Student: The target is the flagellar assembly protein FliW from Micrococcales, possibly just one domain of it: MTAITFVTPPPGLDARRFELLAEDDDGVYTLAALDAPGVEMLVLTPTRWVPDYAPAIPAADLDRIGAGDEEPVLLVVANARHGAVSVNLVAPVLVHPDTGAAVQAILEGQGHELRRELAPA

The starting minibinder is: NKKDNEELERLDLNKLQEEAKKKGVEITLGKQYFRTKEGIGVKVVLAYEGETYVFSTKEEFKDFLEKLLNQ

In silico complex, binder last:
């Protein structure tokens, strides 16, 4: 169980404080809002689920979470529907590995897929 | 609201992004998914020139996009 605090709320949500809850050992998590009960996001680690994902992280977003030279933890927002999972590769969540400070970056101009369906494991 | 979520979910964001690019407007679109007690929610997120805009209904999104493309 890991506390994550967004420096600004994820776009479209009115919550900043979240709890990162493991769904299983496969790198799938729920971000559960602490300050908006019942609000959650499904997220997953791209190293496990999208191994070819290599986004360029803008320095401004690293600065917002205080990461500087440190490499952030990346999470991507997923949607599970009708037995299929898709992920948004344009807007990763960046988490400072030591503090839990986070931001959802929007990667303009990098050509990432707005929605990628994942193959069954 | 369920009707608004369904309308936003049906949008083809790749197509809309390509149409904007043909008019010389570079936007980045995405769907922000979340869960509530009422089920899965969605909003459309639009980034343009470093600014981020969020829309809860198809009407709001289409009105904004139309104005942006015709400026």
């Amino acid at each position: 169980m890991t506390a994550i605090t967004f420096v600004t709320p994820p776009p479209g949500l009115d919550a900043r404080r979240f709890e990162l809850l493991a769904e299983d050992d496969d790198g799938v998590y729920t971000l559960a809002a602490l300050d908006a009960p019942g609000v959650e996001m499904l997220v997953l680690t791209p190293t496990r689920w999208v191994p070819d994902y290599a986004p360029a992280i803008p320095a401004a977003d690293l600065d917002r979470i205080g990461a500087g030279d440190e490499e952030p933890v990346l999470l991507v927002v997923a949607n599970a529907r009708h037995g299929a999972v898709s992920v948004n590769l344009v807007a990763p969540v960046l988490v400072h590995p030591d503090t839990g400070a986070a931001v959802q970056a929007i990667l303009e101009g990098q050509g990432h897929e707005l929605r990628r369906e994942l193959a069954p494991a | 609201n369920k009707k608004d979520n369904e309308e936003l979910e049906r949008l083809d964001l790749n197509k809309l992004q390509e149409e904007a690019k043909k008019k010389g407007v570079e936007i980045t679109l995405g769907k922000q998914y979340f869960r509530t007690k009422e089920g899965i929610g969605v909003k459309v997120v639009l980034a343009y020139e470093g600014e981020t805009y969020v829309f809860s209904t198809k009407e709001e999104f289409k009105d904004f996009l139309e104005k942006l493309l015709n400026q």

Tutor: All structures and binding outcomes here are predicted by a model, and none is measured in an assay.

Student: Do the mutations Q32A and T52V make this a weaker binder?

Tutor: Yes, far weaker in the prediction, with no reliable bound arrangement. In the starting binder, Q32 on strand 1 hydrogen-bonds to the target's Q104 and P11 backbone, while T52 on strand 3 rests against target P11 and I106. Valine keeps threonine's shape, but alanine cannot make those side-chain bonds, so I suspect Q32A.

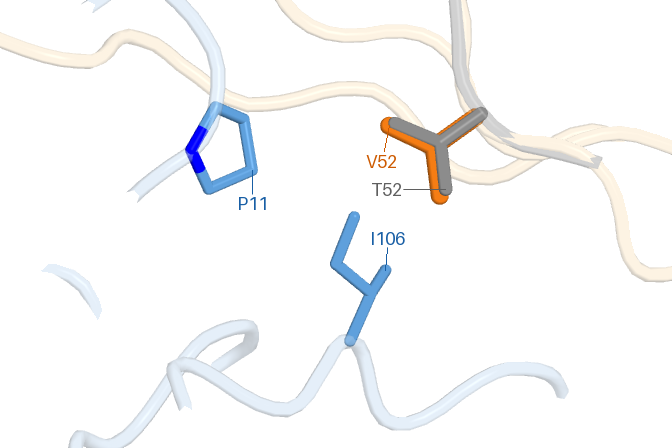
T52V beside target P11 and I106, overlaid on the earlier pose, with the old side chain gray, the new one orange and target residues blue. Throughout, dashed lines are the polar contacts of just the one model drawn; a bond that most other predictions lack is treated as absent in the text.

Student: Are T28K and E49H favourable or unfavourable for binding?

Tutor: Strongly unfavourable, the model predicts, and it cannot place the binder convincingly. The original T28, on strand 1, lies against target I106 and E108, and E49, in a loop, grazes E108. A long, charged lysine may fit poorly where compact threonine sits, though the histidine could also contribute.

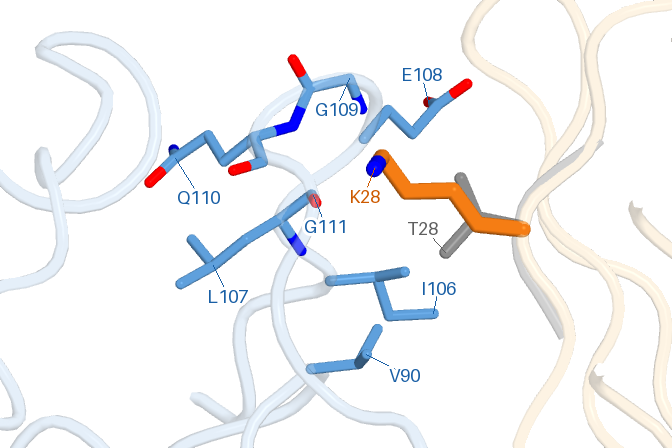
T28K overlaid on the earlier pose, near target V90, I106 and E108.

Student: Are T36Y and V54E tolerated without loss of affinity?

Tutor: No, predicted affinity falls sharply, and the binding position becomes uncertain. The binder's loop residue T36 only brushes target G38, but V54 on strand 3 covers target P11 and G12. That surface offers no countercharge for glutamate, which is one plausible cause.

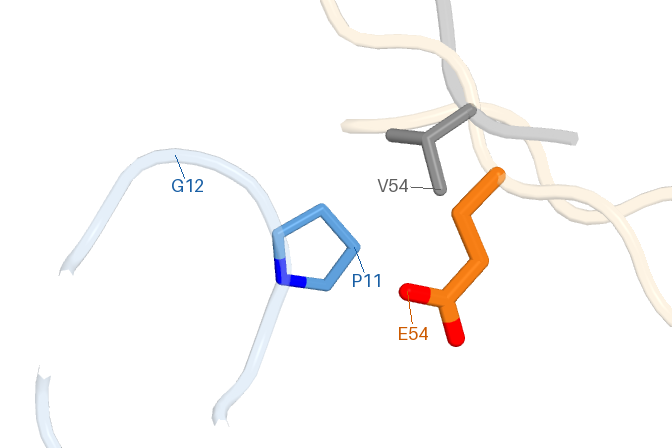
V54E with target P11 and G12.

Student: E9M with V54G: good idea or bad idea for binding?

Tutor: Bad idea; computed binding drops steeply, with no dependable pose. Methionine cannot keep the salt bridge from E9, on binder helix 1, to target R81. Glycine removes the side chain covering target P11 and G12, and tends to destabilize strands. Either could matter, and the starting sequence remains the best design so far.

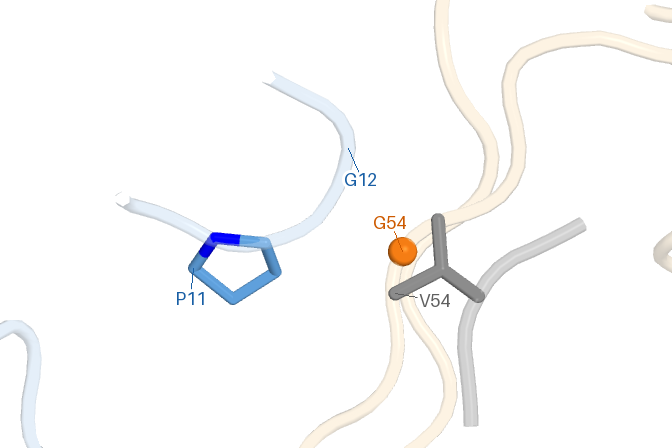
V54G with target P11 and G12.

Student: I wonder whether R10K and E49K weaken binding.

Tutor: They strengthen it, according to the prediction. Position 10, on binder helix 1, has no lasting target contact with either residue. In the loop, K49 makes a backbone hydrogen bond to target E108, which E49 hardly reached, and binder R35 gains a salt bridge to target E40. Removing a negative charge near E108 may help, though the mutations aren't separated. Both carry forward in the best design so far.

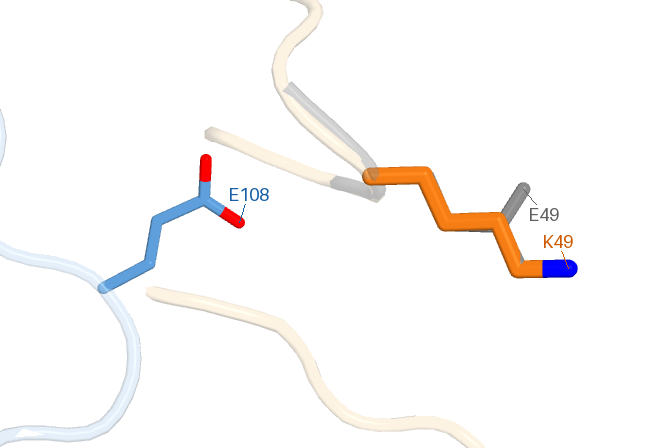
E49K with target E108.

Student: State whether T28R with F34I is favourable or unfavourable.

Tutor: Very unfavourable in the model, which finds no trustworthy complex. Both sit on binder strand 1, where T28 meets target I106 and E108, and F34 meets target L13. As in the lysine variant, a long, positive side chain at 28 may be awkward, but losing the aromatic ring is also a candidate.

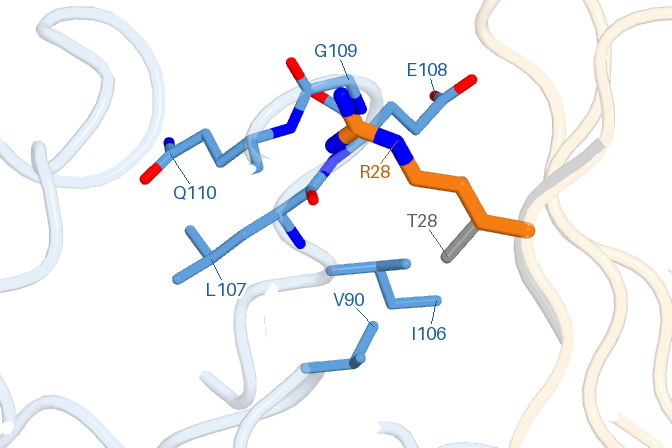
T28R overlaid on the earlier pose, near target V90, I106 and E108.

Student: Can the binder take Q17Y and K43H without losing affinity?

Tutor: No, it is predicted to lose a great deal. On binder helix 2, Y17 touches target L114 as glutamine did. On strand 2, H43 still lies against target G12 but lacks lysine's hydrogen bond to its backbone, perhaps because histidine is shorter. Elsewhere, binder N14, T28 and Q32 lose contacts with target L114, I106 and P11 respectively, and binder K31 approaches the like-charged target R115. The disturbance seems to spread across the interface.

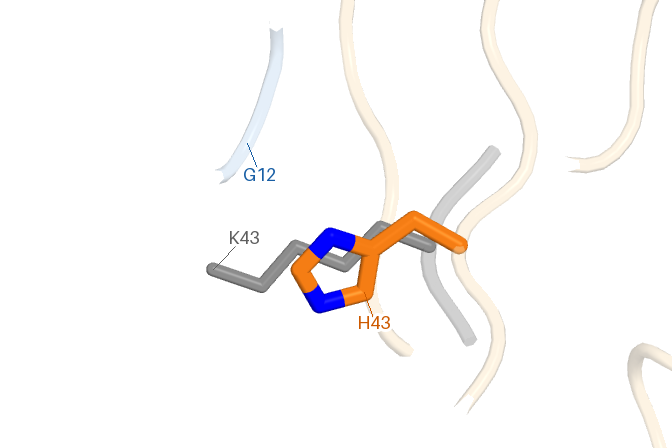
K43H with target G12.

Student: G30F and T52V: good idea or bad?

Tutor: Good idea; predicted affinity rises greatly. Glycine 30 on binder strand 1 scarcely reaches target N88, whereas phenylalanine lies against N88, V90, A91 and I106. V52 keeps threonine's contacts with target P11 and I106 while replacing a hydroxyl with a methyl. Binder T28 gives up its contact with target E108. Covering the largely nonpolar patch probably explains much of the gain, although valine may share the credit. This becomes the best design so far.

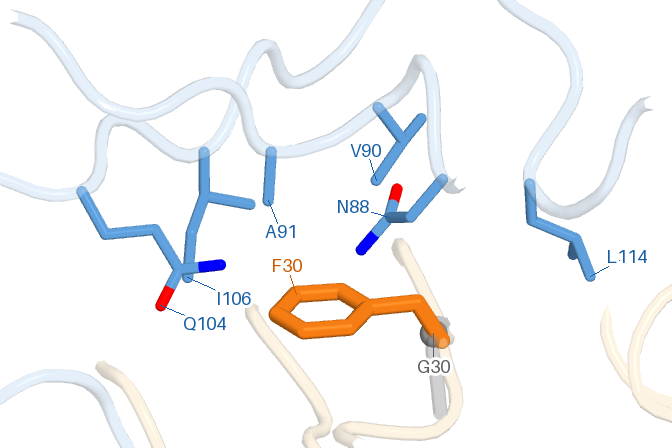
G30F with target N88, V90, A91 and I106.

Student: Would F30L and R35K make it a weaker binder?

Tutor: Not weaker, just about equivalent in the prediction. On binder strand 1, leucine retains target V90 and A91 but lets go of N88 and I106, so an aromatic ring seems optional. K35 keeps arginine's backbone-to-backbone hydrogen bond with target E40, which needs no particular side chain. Neither mutation is carried forward.

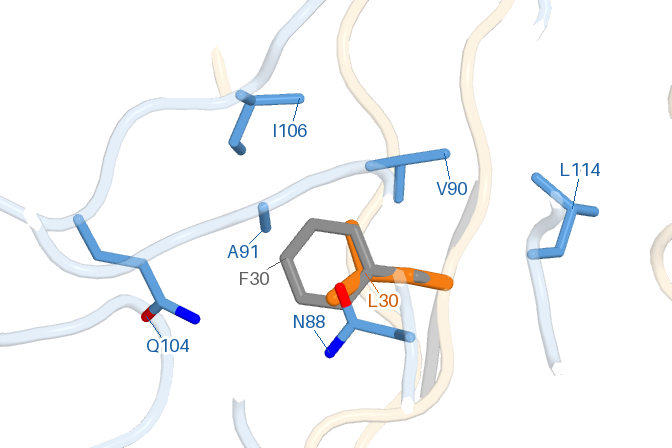
F30L with target N88, V90, A91 and I106.

Student: Is the variant with Y33F and V45N favourable or unfavourable?

Tutor: Unfavourable, by the model's estimate. F33 on binder strand 1 rests on target N79 just as tyrosine does. On strand 2, V45 sits against target P11, but asparagine only skims P11 and G12. A polar amide probably suits the proline ring less well, and a new contact between binder I40 and target R81 does not compensate.

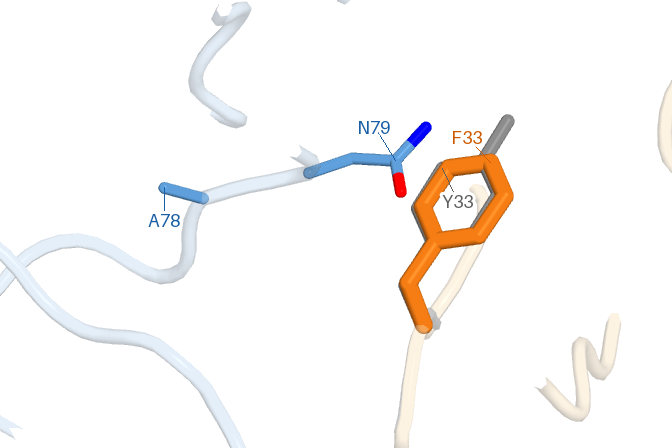
Y33F with target A78 and N79.

Student: Are F34T and I40L tolerated?

Tutor: Yes, with predicted affinity essentially unchanged. T34 on binder strand 1 keeps the contact with target L13 and adds V39. Position 40 on strand 2 stays marginal, near target N79. Binder Q32 gains contact with target L13, while binder K43 loses its hydrogen bond to target G12. So neither a ring at 34 nor that bond looks indispensable. The best design so far stands.

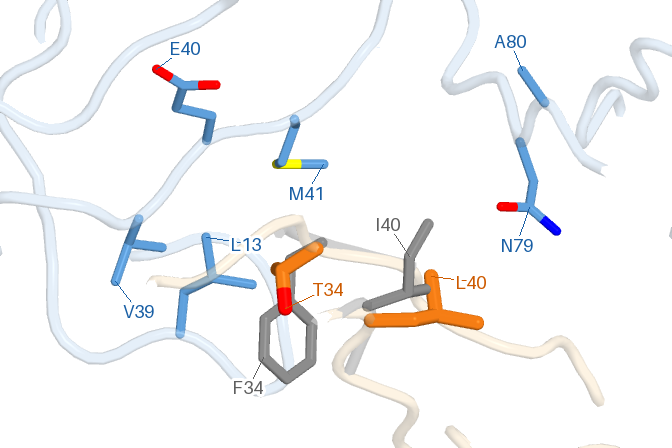
F34T and I40L with target L13, V39, N79 and A80.

Student: F34Y plus V54I: good or bad for binding?

Tutor: Neither, really; modelled binding holds steady. Binder Y34 still meets target L13, and I54 still covers target P11 and G12. Isoleucine is nonpolar and branched like valine, which probably lets it do the same job. These mutations aren't kept.

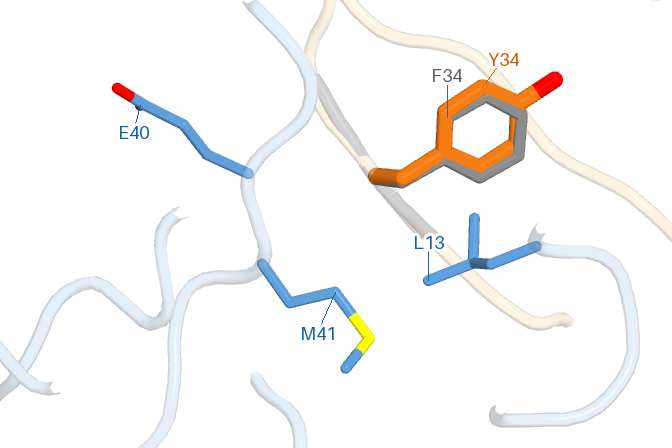
F34Y with target L13, E40 and M41.

Student: Could you tell me whether K31V and Q32I weaken binding?

Tutor: Yes, the computed binding is weaker. On binder strand 1, position 31 has only a glancing contact with target N88 either way. I32 leans on target G12 but cannot make glutamine's hydrogen bonds to Q104 and the P11 backbone. That seems the likelier cause, despite new contacts from binder Y33 to target R81 and binder K37 to target P37.

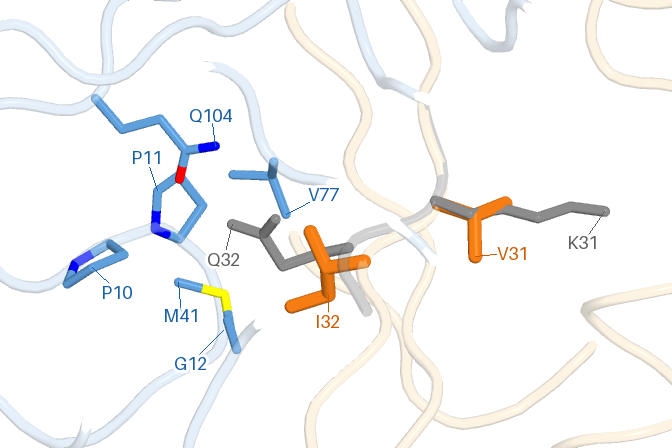
Q32I and K31V with target P11, G12 and Q104.

Student: And T28R with V54T, favourable or unfavourable?

Tutor: Predicted to be unfavourable. Binder R28 keeps threonine's contacts with target V90 and I106 and adds a hydrogen bond to the L107 backbone. T54 stays on target P11 and G12, though it is more polar than valine. However, binder A47, K49 and G50 all lose their hold on target E108. Arginine may displace that loop, but this pair cannot settle it.

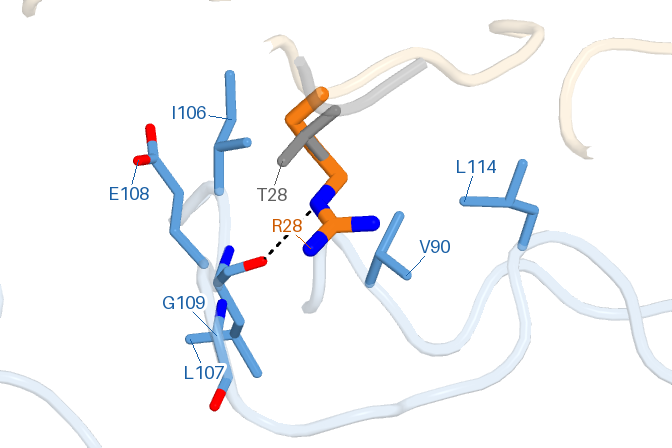
T28R with target V90, I106, L107 and E108.

Student: Does affinity survive R35Y and K49H?

Tutor: Yes, it is expected to stay about level. Binder Y35 keeps the backbone bond to target E40, lies against that residue, and hydrogen-bonds to target N79 and the A80 backbone. The contacts don't explain why those additions bring no gain. In the binder's loop, H49 preserves the backbone bond to target E108, so lysine appears replaceable. The best design so far is unchanged.

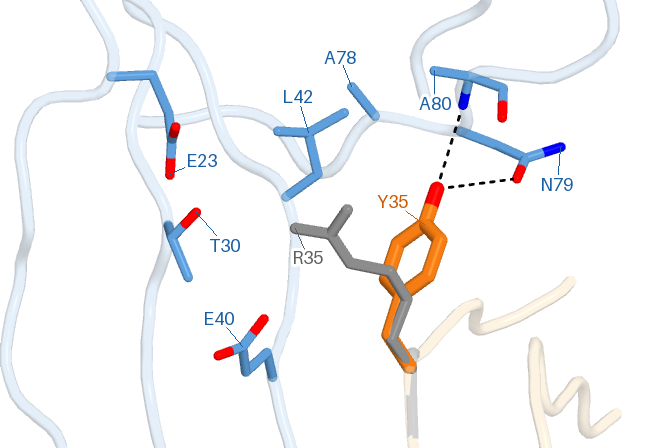
R35Y with target E40, N79 and A80.

Student: Q32Y and V54H: good idea or bad idea?

Tutor: Bad idea; predicted binding drops a long way. Binder Y32 presses against target P10, L13, M41 and V77 and still bonds to Q104, but loses the bond to the P11 backbone. H54 stays on target P11 and G12. Binder R35 settles against target E40, while binder K43 loses its bond to target G12. The larger rings may crowd this target loop despite the added contacts.

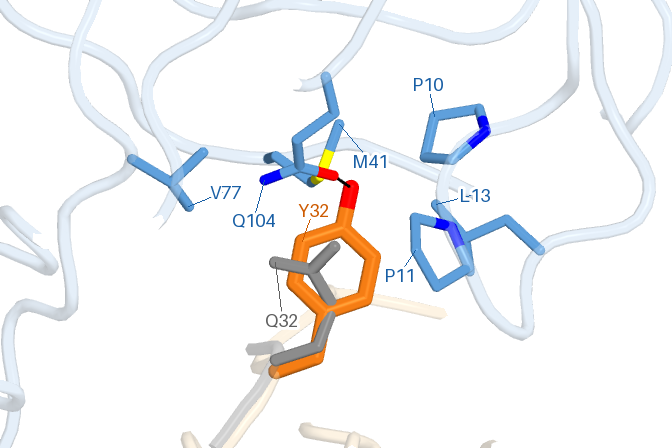
Q32Y with target P10, P11, L13, M41, V77 and Q104.

Student: Do Q32R and Y33S make for a weaker binder?

Tutor: Yes, much weaker, as modelled. On binder strand 1, R32 keeps the hydrogen bonds to target P11 and Q104 and also touches L13 and M41. S33 only grazes target M41 and N79, where tyrosine lay firmly on N79. Binder K37 gains contact with target P37. Placing a charge among nonpolar residues could be costly, as could losing the ring. Evidently those hydrogen bonds alone aren't enough.

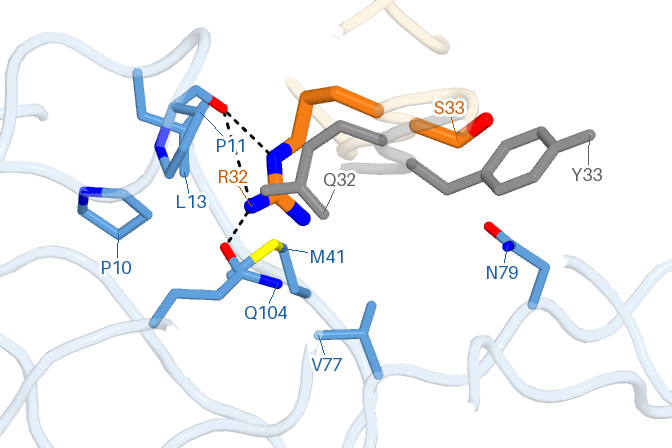
Q32R and Y33S with target P11, L13, M41, N79 and Q104.

Student: Which design is best overall, and what does this target want?

Tutor: The best carries R10K, G30F, E49K and T52V. It is predicted to bind far better than the starting design, with a confidently modelled interface: NKKDNEELEKLDLNKLQEEAKKKGVEITLFKQYFRTKEGIGVKVVLAYKGEVYVFSTKEEFKDFLEKLLNQ

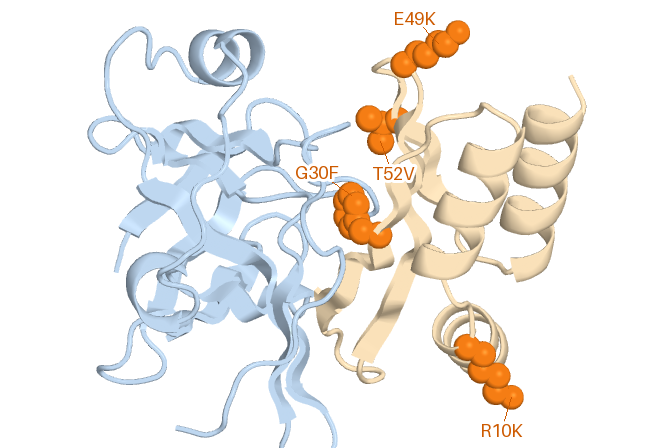
The final complex, with the target pale blue, the binder pale orange and side chains that differ from the start as orange spheres.

Tutor: The predictions favor nonpolar side chains on the binder's sheet: phenylalanine or leucine at 30 over target V90 and A91, valine at 45 and 52 against target P11, and valine or isoleucine at 54 over P11 and G12. They also favor glutamine at 32, bonding to target P11 and Q104, a ring at 33 against target N79, and compact threonine at 28.

Backbone hydrogen bonds join binder 35 to target E40, and binder 49 and 50 to target E108. Positions 34 and 35 accept varied side chains, and 49 takes lysine or histidine. The best design also keeps binder E9 paired with target R81, and binder K43 against target G12.

Since the mutations come in pairs, individual blame is an inference. Still, the predictions argue against replacing binder Q32, shrinking 33, or putting long, positive side chains at 28, asparagine at 45, or glycine or polar residues at 54.